User: The target is PTS sugar transporter subunit IIA from Verrucomicrobiaceae.

Target sequence: MQLASILTEQHIVPDMKSEDHWSAIAELVNYLDSQNLLAQESAPDVLAALEERERMTSTGIGSGVAIPHAFSEKIDHIIPVFGRSKTGIDFEAVDNCPVKFVILFIVPKAEYHMHLQTLAAIAKMFNNCTIRKDLIEAPDSAAILEILSRKASR

Starting binder: QPPSRRRRRTFYRLVYIALQDLARLAAEDDPDDPEEYRRLFDDALREIAEIIREFLDDDDDDDDDDQ

Folding the sequences together gives this model.
């Protein structure tokens, strides 16, 4: 599974403004809503589900990456959004470092297999420090998407 | 060769998150088709085990240069 296969330029926020994980989650949900990528009037329920999951354990997994996510019975495909913050976000990450890449996704409850594939793809891609550096230096969403579209090598 | 400490930390956090997610989905009551749900959760556990095994055998290690 390749992470870019579920993303388009519309699913990318290249310059996030938030400074903590609660505001970052809200920022990305509001963005999805503004892009008509959520079912009409579903944003409050989506936000609540994401906050409930994040409250269990921070999804800041280290190396500048966070993966806020929630499951929904109301969707039939994964709804993703990728956010970049050049300044960093306090996500209470496991390594106590700021998060610069937020990969938020809402997953159909029937698609736990796809969820695992998504997590594995994120781990593999963001273990690559060249990818992380290129993503920080990318000038816009098109460049970000191009970097995320590179085939895993090695 | 074993994965680096940073790669292990990220990976174990992901496994922990995946297991929390699975446990929560399993705890939610769904009486419509309990046998299908059990098979899906059994398949998920086997997939997680396979992912762990691949990680432990994976010697594809990138630069570990902290900036």
């Amino acid at each position: 599974m390749q992470l870019a296969s579920i993303l388009t330029e519309q699913h990318i926020v290249p310059d996030m403004k938030s400074e903590d994980h609660w505001s970052a989650i809200a920022e990305l949900v509001n963005y999805l809503d503004s892009q008509n990528l959520l079912a009409q009037e579903s944003a409050p329920d989506v936000l609540a589900a994401l906050e409930e999951r994040e409250r269990m354990t921070s999804t800041g997994i280290g190396s500048g990456v966070a993966i806020p996510h929630a499951f929904s019975e109301k969707i039939d495909h994964i709804i993703p959004v990728f956010g970049r913050s050049k300044t960093g976000i306090d996500f209470e990450a496991v390594d106590n470092c700021p998060v610069k890449f937020v990969i938020l996704f809402i997953v159909p409850k029937a698609e736990y297999h796809m969820h695992l594939q998504t997590l594995a793809a994120i781990a593999k891609m963001f273990n690559n420090c060249t990818i992380r550096k290129d993503l920080i230096e990318a000038p816009d969403s098109a460049a970000i998407l191009e970097i995320l579209s590179r085939k895993a090598s090695r | 060769q074993p994965p680096s400490r940073r790669r292990r930390r990220t990976f174990y956090r992901l496994v922990y998150i995946a297991l929390q997610d699975l446990a929560r989905l399993a705890a939610e009551d769904d009486p419509d088709d309990p046998e299908e749900y059990r098979r899906l959760f059994d398949d998920a556990l086997r997939e997680i085990a396979e992912i762990i095994r691949e990680f432990l055998d994976d010697d594809d290690d990138d630069d570990d240069d902290d900036q």

Model: Every structure and outcome here is a computed prediction, with no experiment to confirm it.

User: Can you tell me whether Q20L/D21Y/D61T damages the interface?

Model: Yes, predicted binding suffers badly, and the starting design remains the running best. On the binder's first helix, Gln20 hydrogen-bonds to the target's Arg53 and Thr57, while Asp21 forms a salt bridge with Arg53 and hydrogen-bonds to His69 and His115. Asp61, in the acidic tail, only grazes the target. The variant cannot be placed reliably, probably because leucine and tyrosine cannot sustain that polar network.

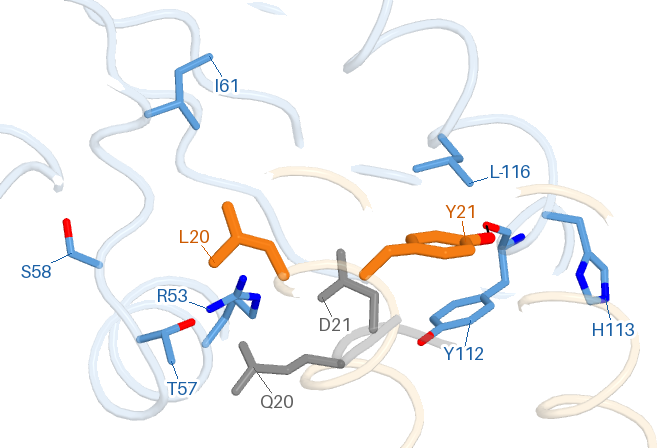
Q20L and D21Y near the target's Arg53 and Thr57, with old side chains gray, new ones orange and target residues blue. Here and below, any dashes link polar atoms that lie close in one sampled model; the text goes by what most predictions agree on, which may be fewer bonds.

User: Is T10A/A44K/D62G likely to make the binder stickier?

Model: No, likely far less sticky. Binder Thr10 rests against the target's Ile61 and hydrogen-bonds to its backbone, whereas alanine has no hydroxyl and hardly reaches it. On the second helix, Lys44 loses alanine's contact with target Tyr112. The tail change costs only a faint contact, so the other two are likelier causes.

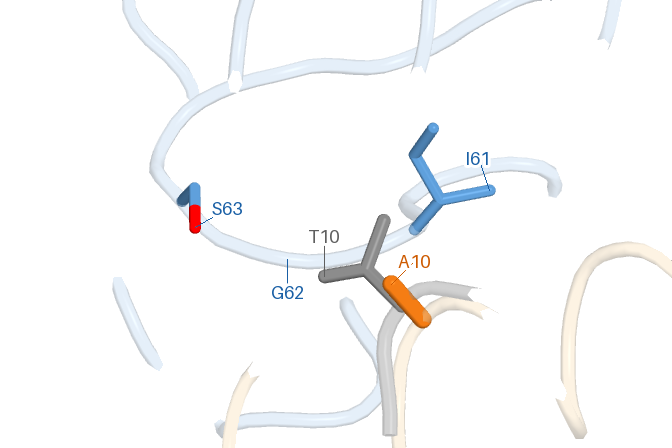
T10A beside the target's Ile61, Gly62 and Ser63.

User: Is it true that D62M/D63T would leave binding unaffected?

Model: Yes, essentially unaffected in the prediction, so neither change is kept. These tail residues lose a glancing contact with target Asn127 and a contact with Cys129, which apparently contribute little.

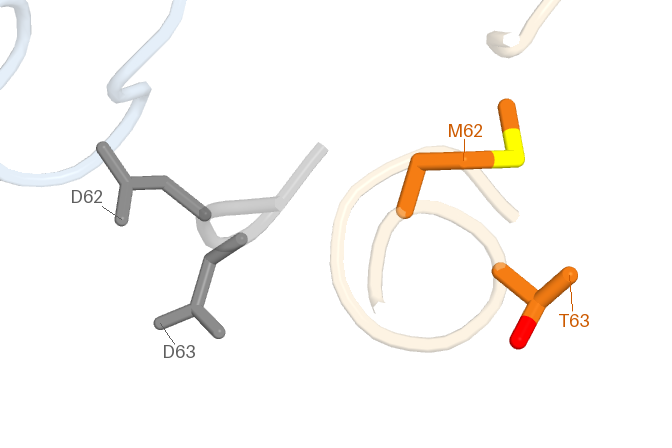
D62M and D63T, with the old binder laid onto the new pose and no target residue close enough to draw.

User: Relative to the running best, is L14M/I17E/D65E a tighter or a looser binder?

Model: Much looser, as modelled. Binder Leu14 lies against the target's Ile61, Leu119 and Ala123, and Ile17 against Thr59 and Ile67, while Asp65 has no lasting contact. The variant has no dependable bound position to inspect. Methionine is still hydrophobic, so I suspect the charge that Glu17 brings to this greasy patch.

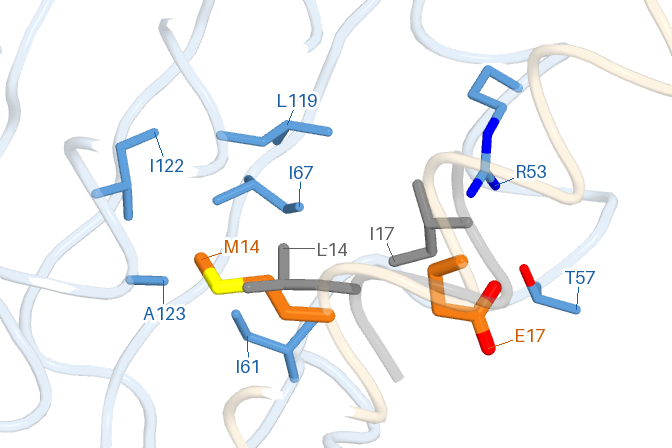
L14M and I17E near the target's Ile61, Ile67 and Leu119.

User: How's binding affected by L22Y/L25I?

Model: Negatively, in the prediction. Binder Leu22 touches the target's Tyr112, but Tyr22 does not hold that contact. Ile25 keeps target Phe71 and Tyr112 but loses Lys109. Binder Leu40 gains contact with Tyr112, while Ala18 and Ala44 lose theirs, suggesting a poorer fit around that ring.

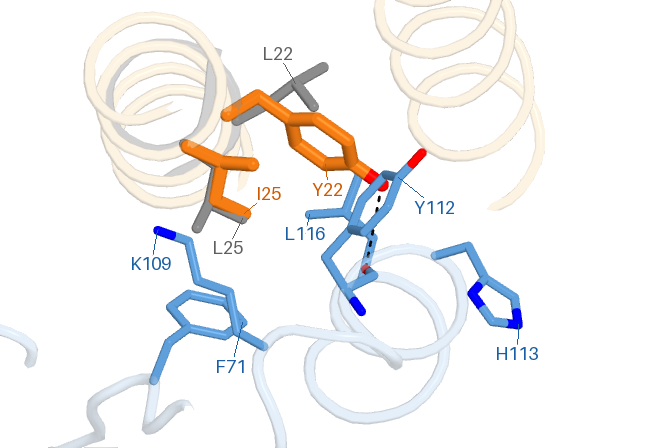
L22Y and L25I near the target's Phe71, Lys109 and Tyr112.

User: True or false: compared with the running best, D60E/D61L changes binding very little.

Model: True, as computed, so the starting design stays. Glu60 skims the target's Ser153 and Arg154 much as aspartate does, along with Asn127, and Leu61 loses a faint contact. Binder Arg7 gains a hydrogen bond to target Asn127 without evident benefit.

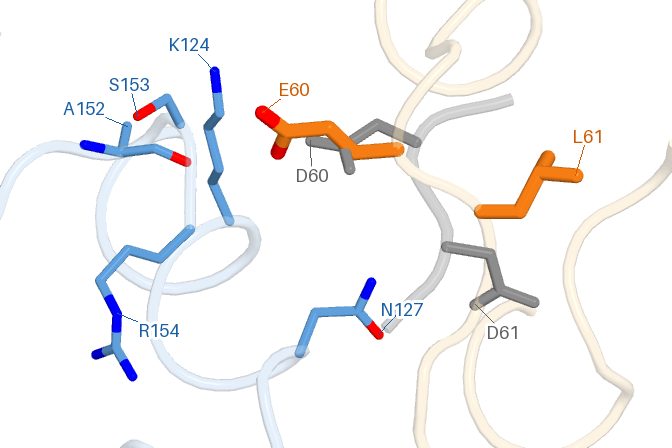
D60E and D61L near the target's Asn127, Ser153 and Arg154.

User: Can you tell me whether T10W/L14F/E47F damages the interface?

Model: No, it likely benefits binding, and all three changes enter the running best. Binder Trp10 gives up threonine's hydrogen bond but spreads across the target's Ile61, Ser63, Val65, Ala123, Phe126 and Asn127, and hydrogen-bonds to the Ala123 backbone. Phe14 keeps leucine's partners and adds target Ile67 and Ile122. On the second helix, Phe47 trades glutamate's hydrogen bond to target His113 for a seat on Leu116, Leu119 and Ala120.

The binder also shifts, and its Glu54 gains a salt bridge with target Lys124. The rings plausibly cover this hydrophobic surface more fully, though no single change can take the credit.

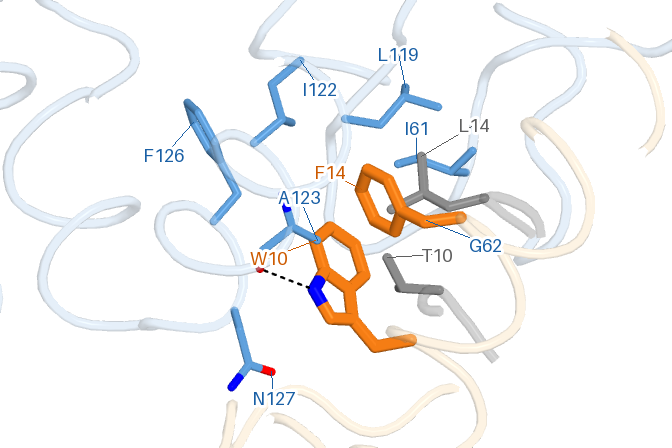
T10W and L14F against the target's Ile61, Ile122, Ala123 and Phe126.

User: Is F11Y/D29T likely to make the binder stickier?

Model: Yes, likely stickier, and both changes are carried forward. Binder Phe11 touches the target's Ala123 and Asn127, whereas Tyr11 keeps only Ala123. Loop position 29 has no lasting target contact either way, so the contacts do not explain the gain.

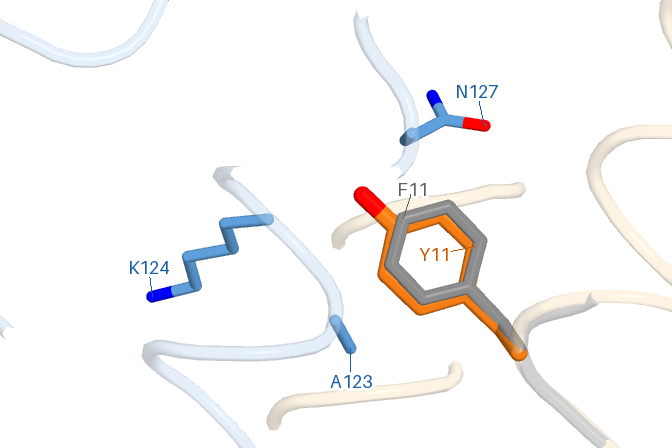
F11Y near the target's Ala123, Lys124 and Asn127.

User: Is it true that R13F/A44R/D61E would leave binding unaffected?

Model: No, predicted binding drops sharply. Binder Arg13 hydrogen-bonds to the backbone of target Ile61 and leans on Ile61 and Val94, while Ala44 and Asp61 only brush the target. The variant finds no convincing placement. Phenylalanine's side chain cannot make that bond, and arginine may crowd position 44, so either could be responsible.

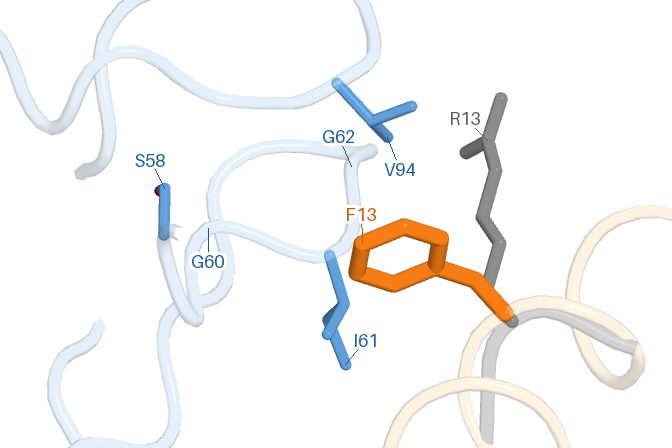
R13F near the target's Gly60, Ile61 and Val94.

User: Relative to the running best, is I17Q/D43T a tighter or a looser binder?

Model: Far looser, by prediction. Binder Gln17 keeps isoleucine's contacts with target Ile61 and Ile67 and adds hydrogen bonds to Arg53 and the Ser58 backbone. But the binder shifts, and its Gln20 loses its bonds to Arg53 and Thr57. Thr43 keeps aspartate's contacts with target Tyr112 and His113 and adds Leu116. Together with the I17E trial, this suggests that position 17 prefers a nonpolar side chain.

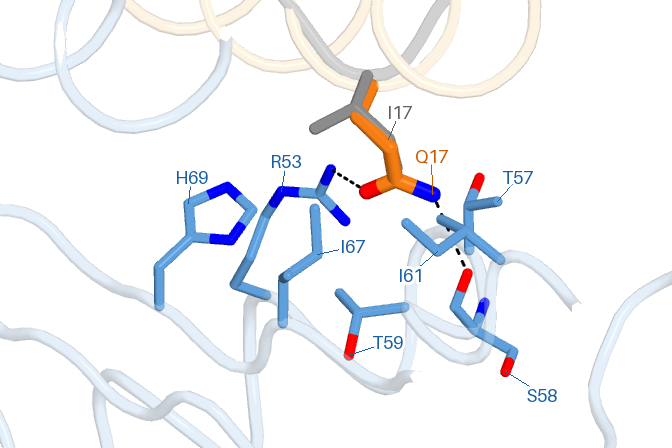
I17Q among the target's Arg53, Ser58, Ile61 and Ile67.

User: How's binding affected by F47L/D59Q?

Model: Very negatively, in the model. Binder Phe47 spans the target's Leu116, Leu119 and Ala120, but leucine reaches only Leu116. The salt bridge from binder Glu50 to target Lys124 also disappears. Loop residue Asp59 has only a marginal contact to lose, so the missing ring is the likelier cause.

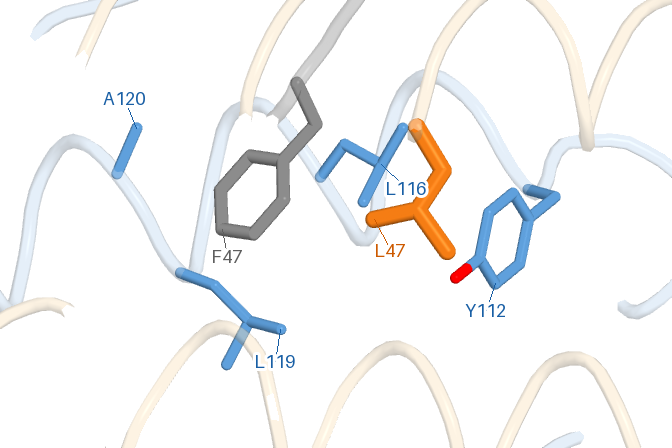
F47L beside the target's Leu116, Leu119 and Ala120.

User: True or false: compared with the running best, R5E/L22F/F55I changes binding very little.

Model: False; predicted binding improves, and this becomes the running best. Binder Phe22 lies against target Tyr112 as leucine does, and binder Tyr11 picks up target Asn127. Positions 5 and 55 have no lasting target contact before or after. Phenylalanine may fit Tyr112 better, holding a contact that tyrosine loses in the L22Y trial, but the contacts leave the cause open.

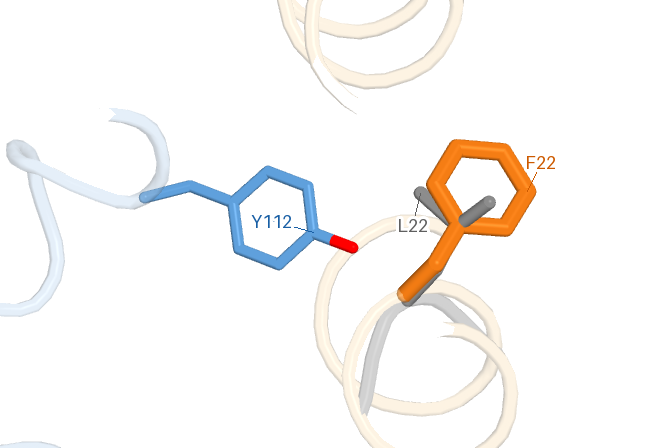
L22F beside the target's Tyr112.

User: Can you tell me whether R24E/A44Y/F47Y damages the interface?

Model: Yes, binding likely suffers. Binder Arg24 forms a salt bridge with target Glu52 and touches Met56, despite sitting near the like-charged Arg53. Glutamate loses both contacts, a plausible reason for the decline. Tyr44 makes fuller contact than alanine with target Tyr112 and Leu116, and Tyr47 keeps phenylalanine's partners. However, binder Ala18 loses its backbone hydrogen bond to Tyr112, so the added bulk may also disturb the fit.

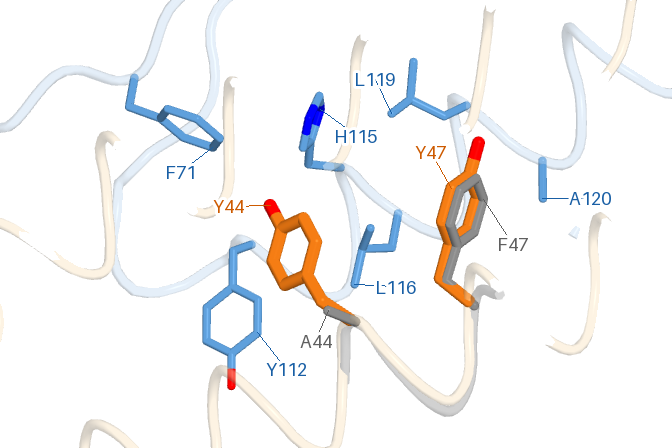
A44Y and F47Y near the target's Tyr112, Leu116, Leu119 and Ala120.

User: Is E28W/F47I/D60E likely to make the binder stickier?

Model: No, likely much less sticky. Binder Trp28 still touches target Lys109 but cannot form glutamate's salt bridge. Ile47, like leucine, keeps target Leu116 and loses Leu119 and Ala120. Position 60 is peripheral, so the first two changes are the main suspects.

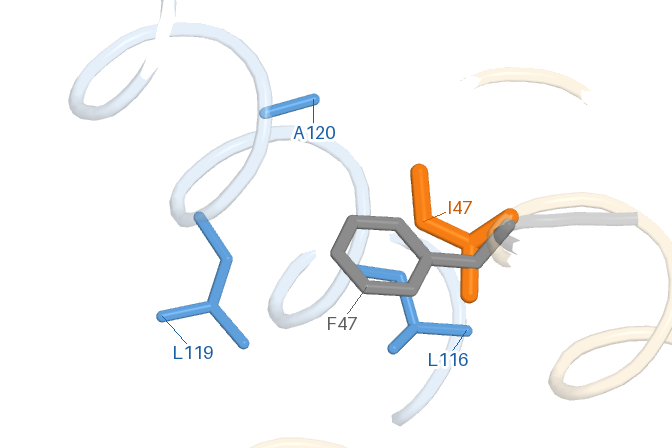
F47I beside the target's Leu116, Leu119 and Ala120.

User: Is it true that Y11L/D21Y/E50F would leave binding unaffected?

Model: No, binding is expected to fall steeply. The changes remove the binder's Tyr11 ring from target Ala123 and Asn127, its Glu50 salt bridge to Lys124, and its Asp21 bonds to Arg53, His69 and His115. No trustworthy bound arrangement emerges. Both trials containing D21Y end this way, which points to the aspartate without isolating it.

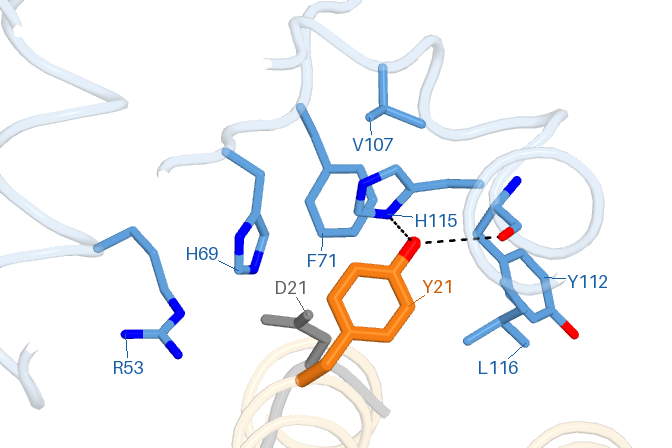
D21Y near the target's Arg53, His69, Phe71 and His115.

User: Relative to the running best, is A18M/F47L/Q67K a tighter or a looser binder?

Model: Much looser, as predicted. Binder Met18 preserves alanine's backbone hydrogen bond to target Tyr112 and adds contacts with Leu116 and Leu119, but Leu47 again reaches only Leu116. Terminal position 67 has no lasting contact either way. Methionine apparently cannot make up for the lost ring, and may carry its own cost.

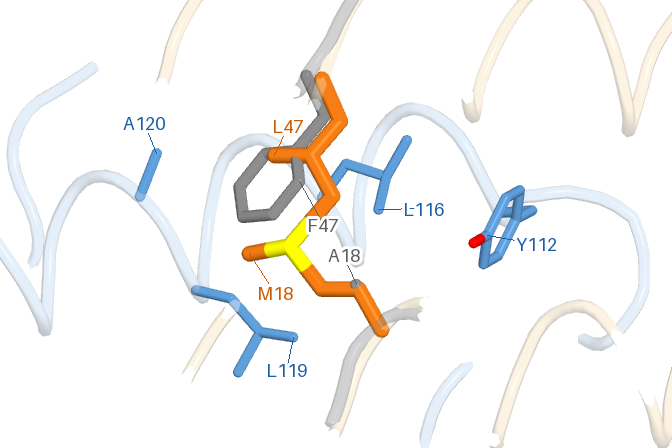
A18M and F47L near the target's Tyr112, Leu116, Leu119 and Ala120.

User: How's binding affected by E28Q/E35R?

Model: It isn't, really, in the prediction, so the running best stands. Binder Gln28 replaces the salt bridge to target Lys109 with a hydrogen bond, and position 35 stays clear of the target. A neutral polar partner seems enough for this lysine.

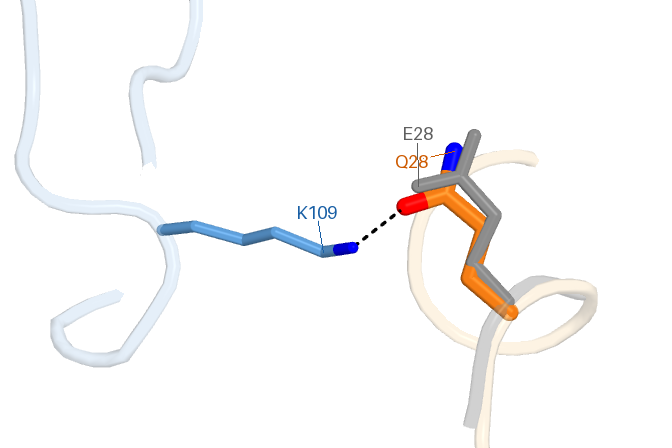
E28Q beside the target's Lys109.

User: True or false: compared with the running best, F14L/L25S/D60E changes binding very little.

Model: False; modelled binding deteriorates greatly. Binder Leu14 keeps target Ile61 and Ala123 but loses Ile67, Leu119 and Ile122. Ser25 only grazes target Tyr112, where leucine also reaches Phe71 and Lys109. Binder Trp10 loses its hydrogen bond to Ala123 too. With position 60 at the fringe, shrinking the two hydrophobic side chains probably explains the loss.

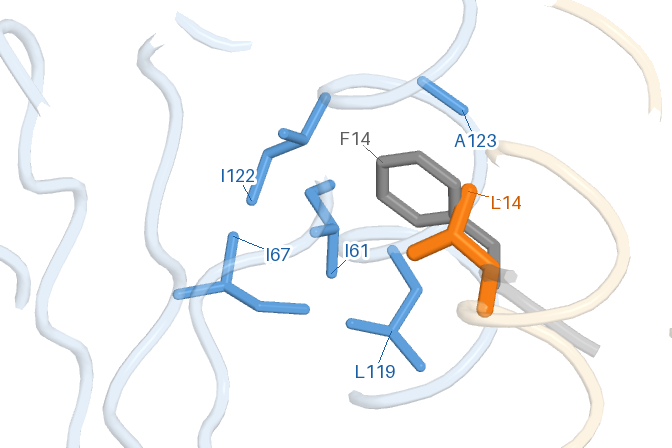
F14L among the target's Ile61, Ile67, Leu119, Ile122 and Ala123.

User: Which design is best overall?

Model: The one carrying R5E/T10W/F11Y/L14F/L22F/D29T/E47F/F55I. It is predicted to bind far better than the start, and its interface is modelled with confidence.

Final binder: QPPSERRRRWYYRFVYIALQDFARLAAETDPDDPEEYRRLFDDALRFIAEIIREILDDDDDDDDDDQ

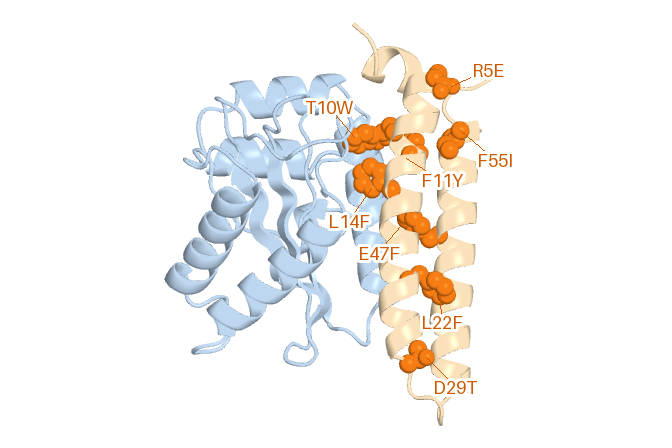
The final complex, with the target pale blue, the binder pale orange and side chains that differ from the start as orange spheres.

User: What does this target want from a binder?

Model: The predictions favor broad hydrophobic coverage next to an intact polar network, though every trial combines changes, so individual preferences are inferred. Binder Trp10, Phe14 and Phe47 cover the target surface formed by Ile61, Val65, Ile67 and the helix from Leu116 to Phe126, with nonpolar Ile17 alongside. Binder Phe22 and Leu25 meet target Tyr112, and Leu25 also reaches Phe71.

On the polar side, they favor binder Asp21 facing target Arg53, His69 and His115, Gln20 facing Arg53 and Thr57, Arg13 at the Ile61 backbone, and Arg24 facing Glu52. Glutamate or glutamine at binder position 28 suits target Lys109, and binder Glu50 and Glu54 pair with Lys124.

They weigh against smaller side chains at binder positions 10, 14, 25 and 47, polar ones at 17, tyrosine at 21 and, more tentatively, bulk at 44. Changes confined to the acidic tail make little predicted difference.